Side-chain choices in a minibinder against a Brevundimonas CSD protein

The target is a CSD domain-containing protein from Brevundimonas.

Target sequence: MGTIKFVDPKGRFAMISRDDKLPKVFVHLSAAQDAGLEGLVKGHRLSFRLRHQPDGRTQATDISAI

Starting binder sequence: SIKAITKKEFLEILNEYKNEIIEKYIDDDTDFISISISEKLLDKIISKVKELGKKIYILVIPDPEYYTPENPVYNVYVPFDESTFDNFKEIN

The two are predicted to dock like this:
């Protein structure tokens, strides 16, 4: 679980601050759209799964509004 | 070891090139700066960071409004909180 803390001014992605205090994770607009969300909004709380990419990046997937 | 550039140091560099920056957004809550700049200016800014003996963490995405193959323009995202660095490219 986590909270959106940074939203790309162009709306393409956001950064989620995790409740467990581990490093922030990306969420792409496409993942939000796939979940049926209206968009990426600072301060919103989400539940999500993590996908670890081979390049070392970690992304939020399977997103649900809380 | 090489230290990451501070937000203040980065803003001072941006001020040197203020007439070349297309868009600038400062997020006070998350300690991020995002800018829309040409490829040439990005190269100059990176060179300035290296001249200070610092490193910088960035994410670079083509700007959908201003990018052309002849004159590339990017959205450049710069975090200053260490908890954010893992998802950004280190340039030193």
């Amino acid at each position: 679980m986590g909270t959106i803390k940074f939203v790309d001014p162009k709306g393409r992605f956001a950064m989620i601050s995790r409740d467990d205090k581990l490093p922030k994770v990306f969420v792409h607009l496409s993942a939000a759209q796939d979940a049926g969300l209206e968009g990426l909004v600072k301060g919103h709380r989400l539940s999500f799964r993590l996908r670890h990419q081979p390049d070392g990046r970690t992304q939020a997937t399977d997103i649900s509004a809380i | 070891s090489i230290k990451a550039i501070t937000k203040k140091e980065f803003l001072e560099i941006l001020n040197e090139y203020k007439n070349e920056i297309i868009e600038k957004y400062i997020d006070d809550d998350t300690d991020f700066i995002s800018i829309s700049i040409s490829e040439k200016l990005l190269d100059k800014i990176i060179s300035k960071v290296k001249e200070l003996g610092k490193k910088i963490y960035i994410l670079v995405i083509p700007d959908p409004e201003y990018y052309t193959p002849e004159n590339p323009v990017y959205n450049v995202y710069v975090p200053f909180d260490e908890s954010t660095f893992d998802n950004f490219k280190e340039i030193n």

All structures and binding effects described here are predicted, not measured.

The first variant makes the edit Y25E in the binder's first strand, where the tyrosine rests against target P9. The edit is computed to be unfavorable, and the starting design stays. No reliable binding pose emerges, so the reason is an inference: a charged glutamate probably replaces an aromatic ring poorly against proline's nonpolar surface.

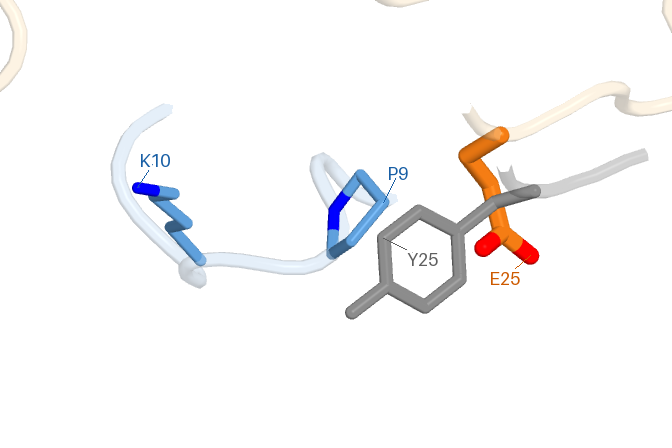
Y25E beside target P9 and K10, with the old side chain in gray, the new one in orange and target residues in blue. These views use one predicted model apiece and draw its polar contacts as dashes; the text counts only contacts that most of the models share.

Y25K exchanges the same tyrosine on target P9 for a positive side chain. This is also computed to be unfavorable and is dropped, again without a dependable pose. Since both charges do worse, loss of the ring is a likelier cause than the sign of the charge.

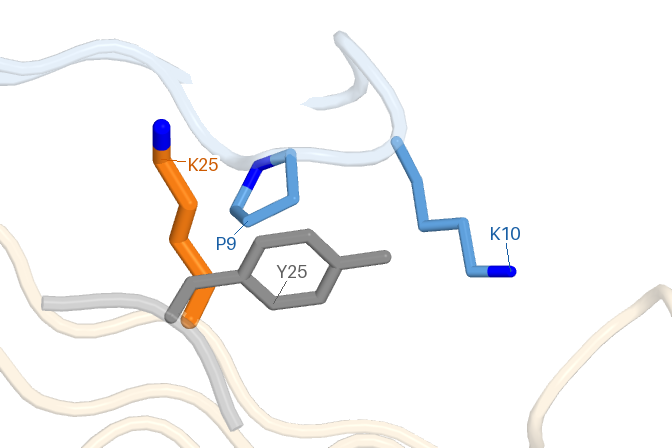
Y25K beside target P9 and K10.

T30A shortens a binder loop residue that lies against target K5 and F6. It is computed to be strongly favorable and becomes the best design so far. Alanine keeps those contacts, while binder D29 gains a salt bridge to target K5 and binder T84 settles against target K24. The smaller side chain may let the loop sit more snugly, helping other residues reach their partners.

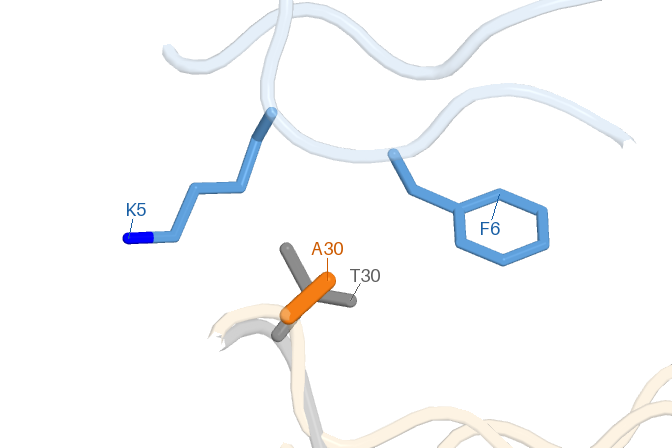
T30A with target K5 and F6.

In the binder's third helix, T84Y replaces a threonine that touches and hydrogen-bonds to target K24. The change is computed to be favorable and is carried forward. Tyrosine gives up the hydrogen bond but lies against both K24 and target M15. Binder F32 loses contact with M15, and binder D86 eases away from target P23. The ring probably compensates by covering the methionine and the nonpolar stem of the lysine.

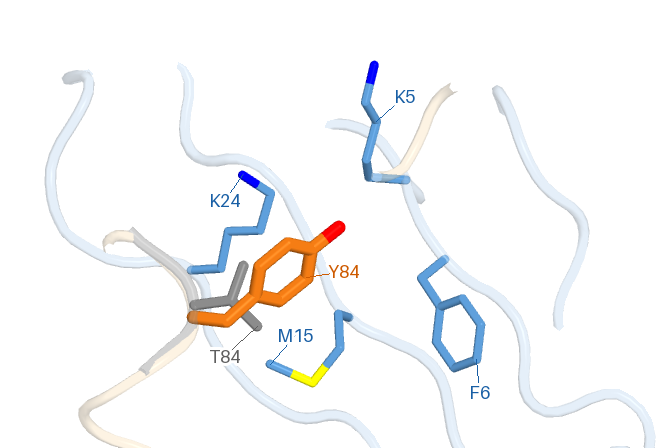
T84Y among target K5, F6, M15 and K24.

N75D+S83D puts acids at two hydrogen-bonding positions: binder N75 bonds to target R12, and binder S83 to target K24. The pair is computed to be neutral and is not kept. D75 forms salt bridges with target K10 and R12, and D83 forms one with K24 while retaining the bond between their backbones. Charged groups must shed water to pair up, a cost that may cancel the added attraction.

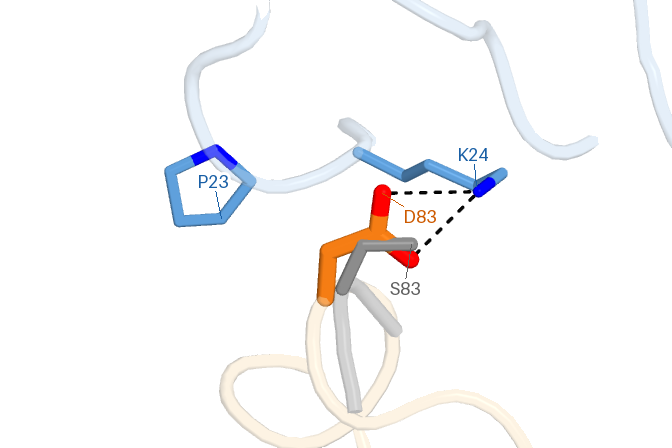
S83D with target P23 and K24.

Y84F removes the hydroxyl from the binder ring that covers target M15 and K24. The result is computed to be unfavorable, so tyrosine stays. Phenylalanine keeps both partners and adds target F6, and binder D86 returns to target P23, so the contacts do not explain the decline. The hydroxyl may suit this partly polar site.

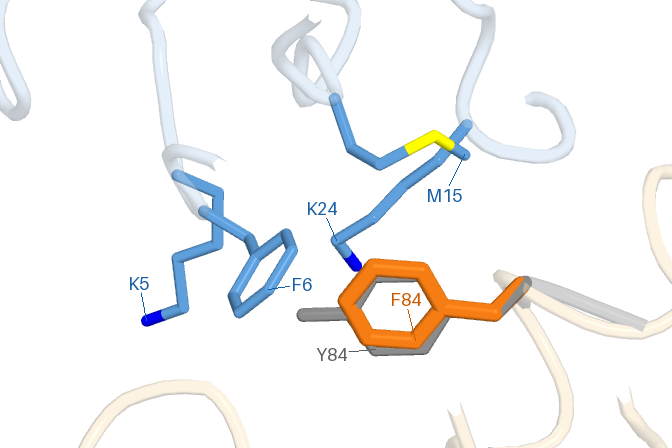
Y84F among target K5, F6, M15 and K24.

Y84W puts a larger ring in place of the tyrosine on target M15 and K24. Computed to be strongly unfavorable, it is set aside. Tryptophan reaches target K5 and F6 as well, but binder F88 loses its contact with M15. The extra bulk probably crowds this neighbor, a reminder that touching more of the target need not mean fitting it better.

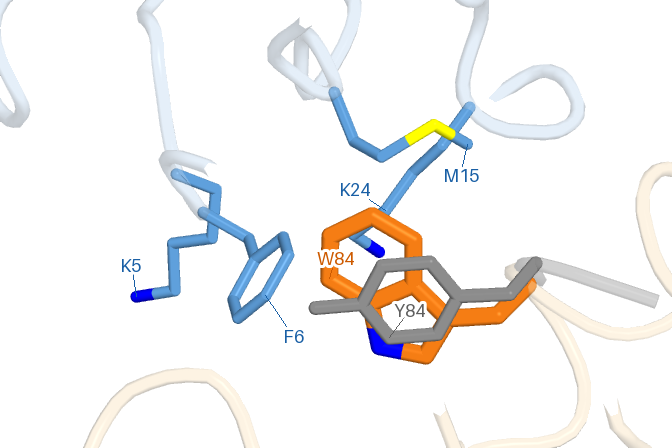
Y84W among target K5, F6, M15 and K24.

Back in the binder loop, A30E replaces the alanine that sits against target K5 and F6. This variant is computed to be unfavorable, and alanine is retained. Glutamate touches K5 but not F6, and binder D29 loses its salt bridge to K5, although binder S34 now meets target P9 and binder Y84 meets F6. As with threonine, a side chain larger than alanine seems to disturb the loop's fit.

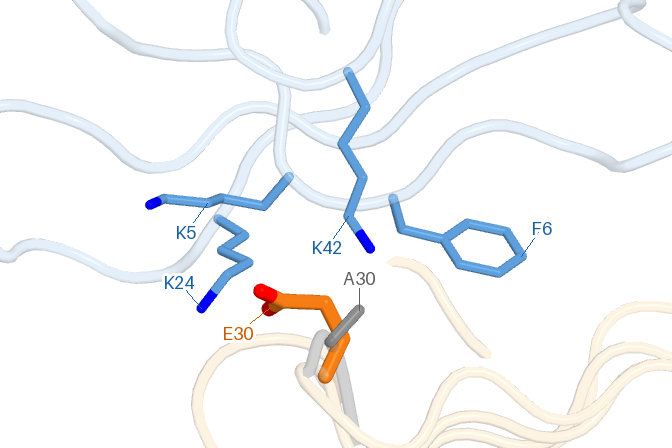
A30E with target K5, F6, K24 and K42.

P62A alters the binder's third strand, at a proline whose backbone hydrogen-bonds to target R12. Its effect is computed to be neutral, leaving the best design so far unchanged. Alanine makes the same bond, which suggests that the proline ring is not needed to position it.

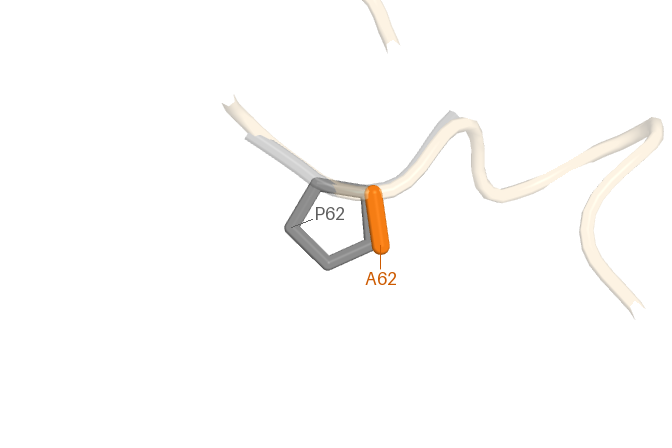
P62A, with no target residue near enough to be drawn.

E23I+D81N removes two acids from the binder. E23 forms a salt bridge with target K10, while D81 only grazes target K24 in the best design so far. Together the edits are computed to be strongly unfavorable and are discarded. The complex cannot be modelled with confidence. Losing negative charge opposite a lysine-rich surface is a plausible cause, but neither edit can be blamed individually.

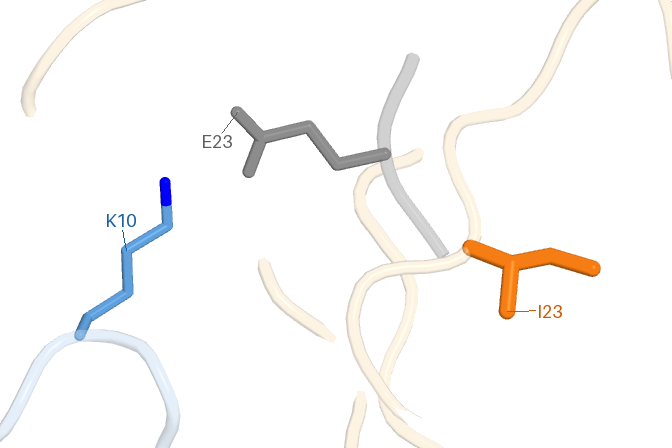
E23I near target K10, with the variant overlaid on the earlier design's pose.

Y84Q trades the binder ring on target M15 and K24 for a flexible amide. It is computed to be strongly unfavorable, and tyrosine again stays. There is no trustworthy pose to inspect, but a polar tip alone appears insufficient. Taken together, the variants at this position suggest a preference for a ring of moderate size that also carries a hydroxyl.

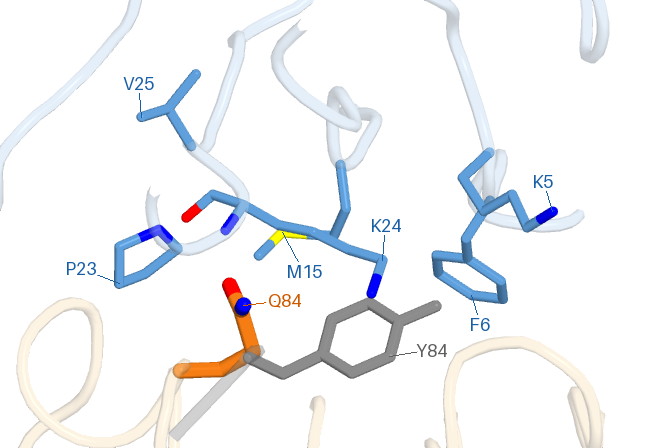
Y84Q with target K5, F6, M15, P23, K24 and V25.

P62D introduces an acid where the binder's backbone bonds to target R12. The edit is computed to be neutral and is not adopted. The backbone bond persists, and binder D29 gains contact with target K42, but the new aspartate forms no salt bridge. As with alanine, the main chain seems to do the work here.

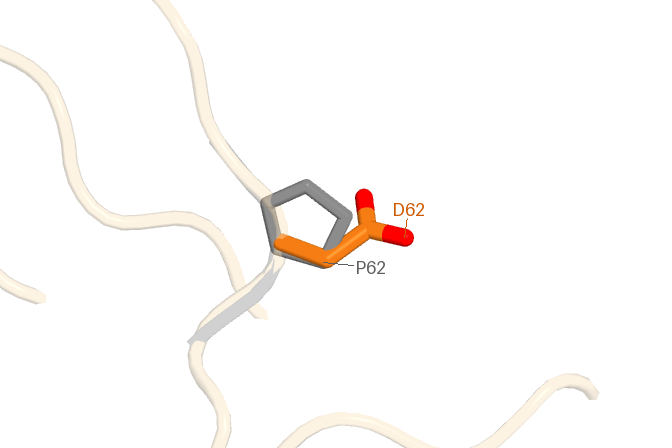
P62D, with no target residue close enough to be shown.

F32M+D86P changes two separate parts of the binder. F32, in the second strand, leans on target F6, and D86, in the third helix, just brushes target P23 and G56. The combination is computed to be favorable and becomes the best design so far. Methionine keeps the F6 contact, proline rests against P23, and binder S34 now touches target P9. A more pliable side chain at 32 or a nonpolar one at 86 could explain the gain, but their contributions cannot be separated.

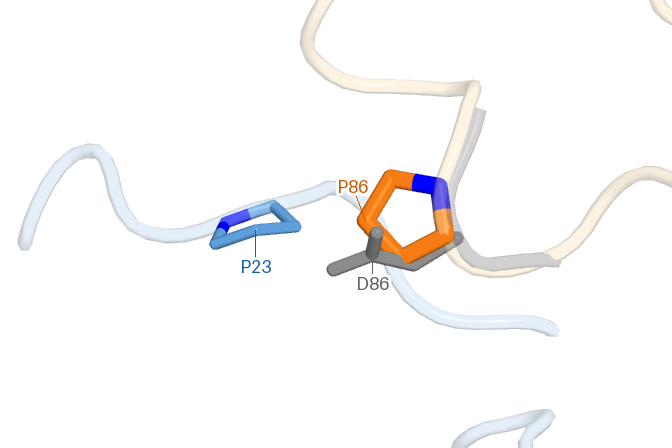
D86P beside target P23.

A30T restores threonine in this new background, replacing the binder alanine on target K5 and F6. The reversal is computed to be unfavorable and is not kept. Threonine touches the same residues, but binder D29 loses its salt bridge and backbone hydrogen bond to K5, and binder D81 loses a salt bridge to target K24. This supports the idea that bulk at position 30 costs interactions elsewhere.

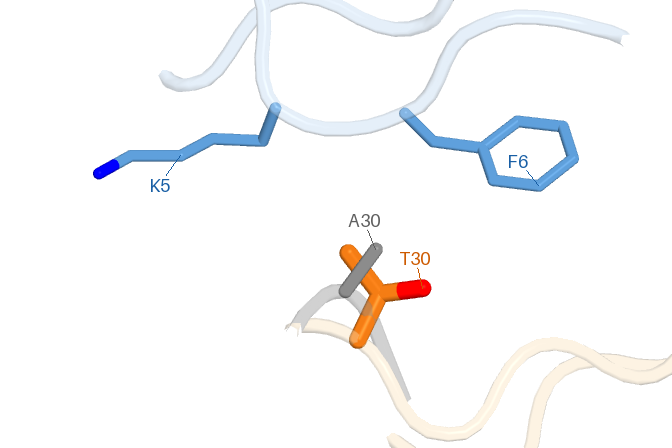
A30T with target K5 and F6.

S36Q+Y77I edits two binder strands. S36 scarcely reaches target K10, whereas Y77 lies against target F6, D8 and F13 and hydrogen-bonds to target D8 and R12. The variant is computed to be unfavorable and is dropped. Q36 remains peripheral, and I77 keeps F6 and F13 but loses the hydrogen bonds. Binder N75 gains contact with R12, yet binder I61 leaves F13 and binder P62 loses its bond to R12. Removing the tyrosine is the likelier cause, though it is not tested alone.

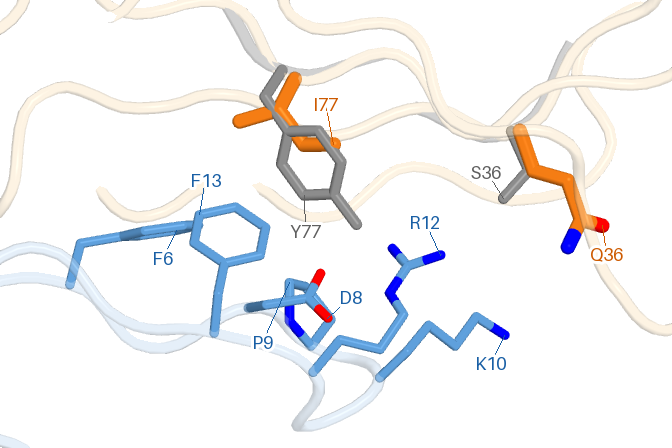
S36Q+Y77I with target F6, D8, P9, K10, R12 and F13.

F88Y adds a hydroxyl to a binder loop residue that rests on target M15. The addition is computed to be neutral, so phenylalanine remains. Tyrosine makes the same contact, and its hydroxyl apparently finds no useful partner. The same small chemical difference can thus matter at position 84 and count for little at 88.

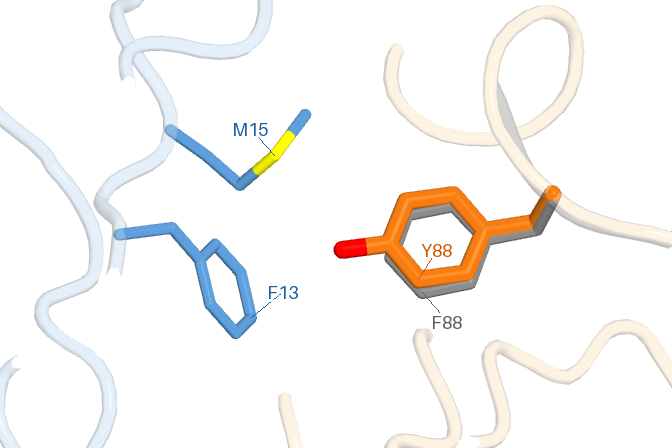
F88Y with target F13 and M15.

N87Q lengthens a binder amide that touches target M15 and R57 and hydrogen-bonds to the backbone of target K24 and T58. This too is computed to be neutral and is not carried forward. Glutamine preserves those bonds and the M15 contact while shifting from R57 to T58. The site seems to accept an amide of either length.

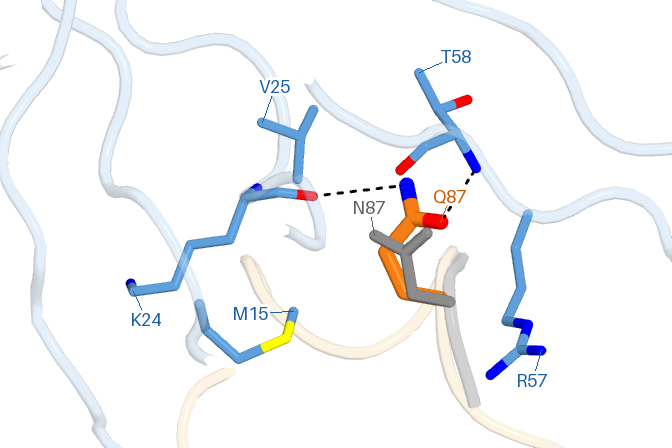
N87Q among target M15, K24, V25, R57 and T58.

M32V substitutes a short, branched side chain for the binder methionine on target F6. With the change computed to be neutral, methionine stays. Valine still reaches F6, so a modest nonpolar contact appears sufficient, with no particular need for methionine's length or flexibility.

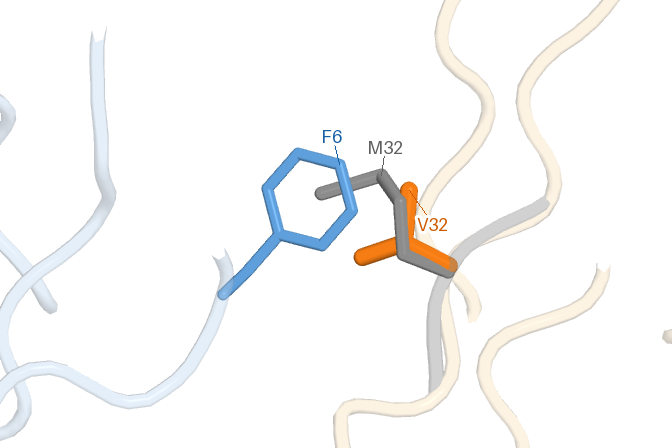
M32V beside target F6.

S34W places a large ring in the binder's second strand, where serine touches target P9. The outcome is computed to be neutral, and serine is kept. Tryptophan spans target P9 and K10, and binder E65 gains a salt bridge to K10. The contacts do not explain why this brings no predicted benefit.

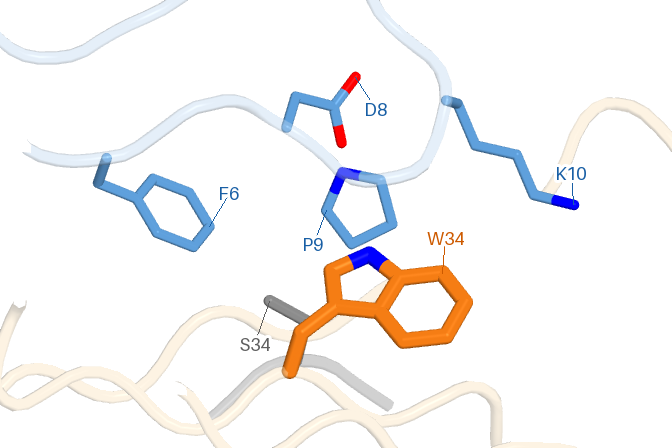
S34W with target F6, D8, P9 and K10.

The best design overall carries T30A+F32M+T84Y+D86P. Relative to the start it is computed to be strongly favorable, and its interface is predicted with confidence.

Final binder sequence: SIKAITKKEFLEILNEYKNEIIEKYIDDDADMISISISEKLLDKIISKVKELGKKIYILVIPDPEYYTPENPVYNVYVPFDESYFPNFKEIN

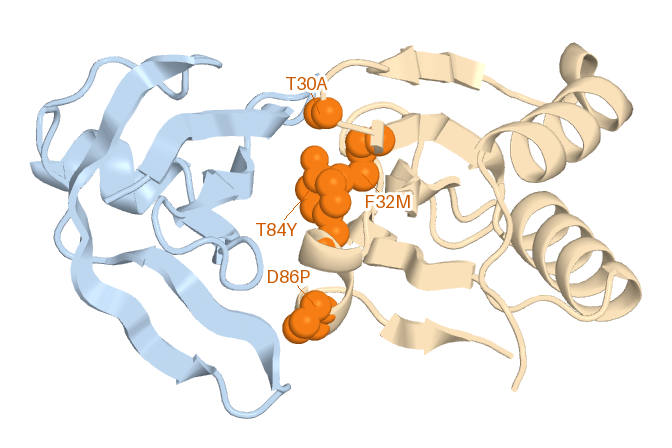
The whole final complex, with the target in pale blue, the binder in pale orange and side chains that differ from the start as orange spheres.

Against this target, the predictions favor a binder that covers the nonpolar surface of target F6, P9, F13 and M15 with well-sized side chains. They favor tyrosine at binder position 25 against target P9, and at 84 against target M15 and K24. Tyrosine is probably also preferred at binder 77, where it combines aromatic contact with hydrogen bonds to target D8 and R12. Binder position 30 does best with a small alanine, which seems to let neighboring D29 engage target K5. Methionine at binder 32 and proline at 86 are favored as a pair, with valine serving about equally at 32.

Around this patch, the favored design pairs binder E23, D27, D29 and D81 with target lysines, and binder positions 62 and 83 contribute backbone hydrogen bonds. Either amide suits binder 87, and either phenylalanine or tyrosine suits 88. The predictions argue against a charge at binder 25, threonine or glutamate at 30, any of the tested alternatives to tyrosine at 84, and removing the acids at 23 and 81 together. Extra acids at 62, 75 and 83, or a large ring at 34, bring no predicted gain in binding.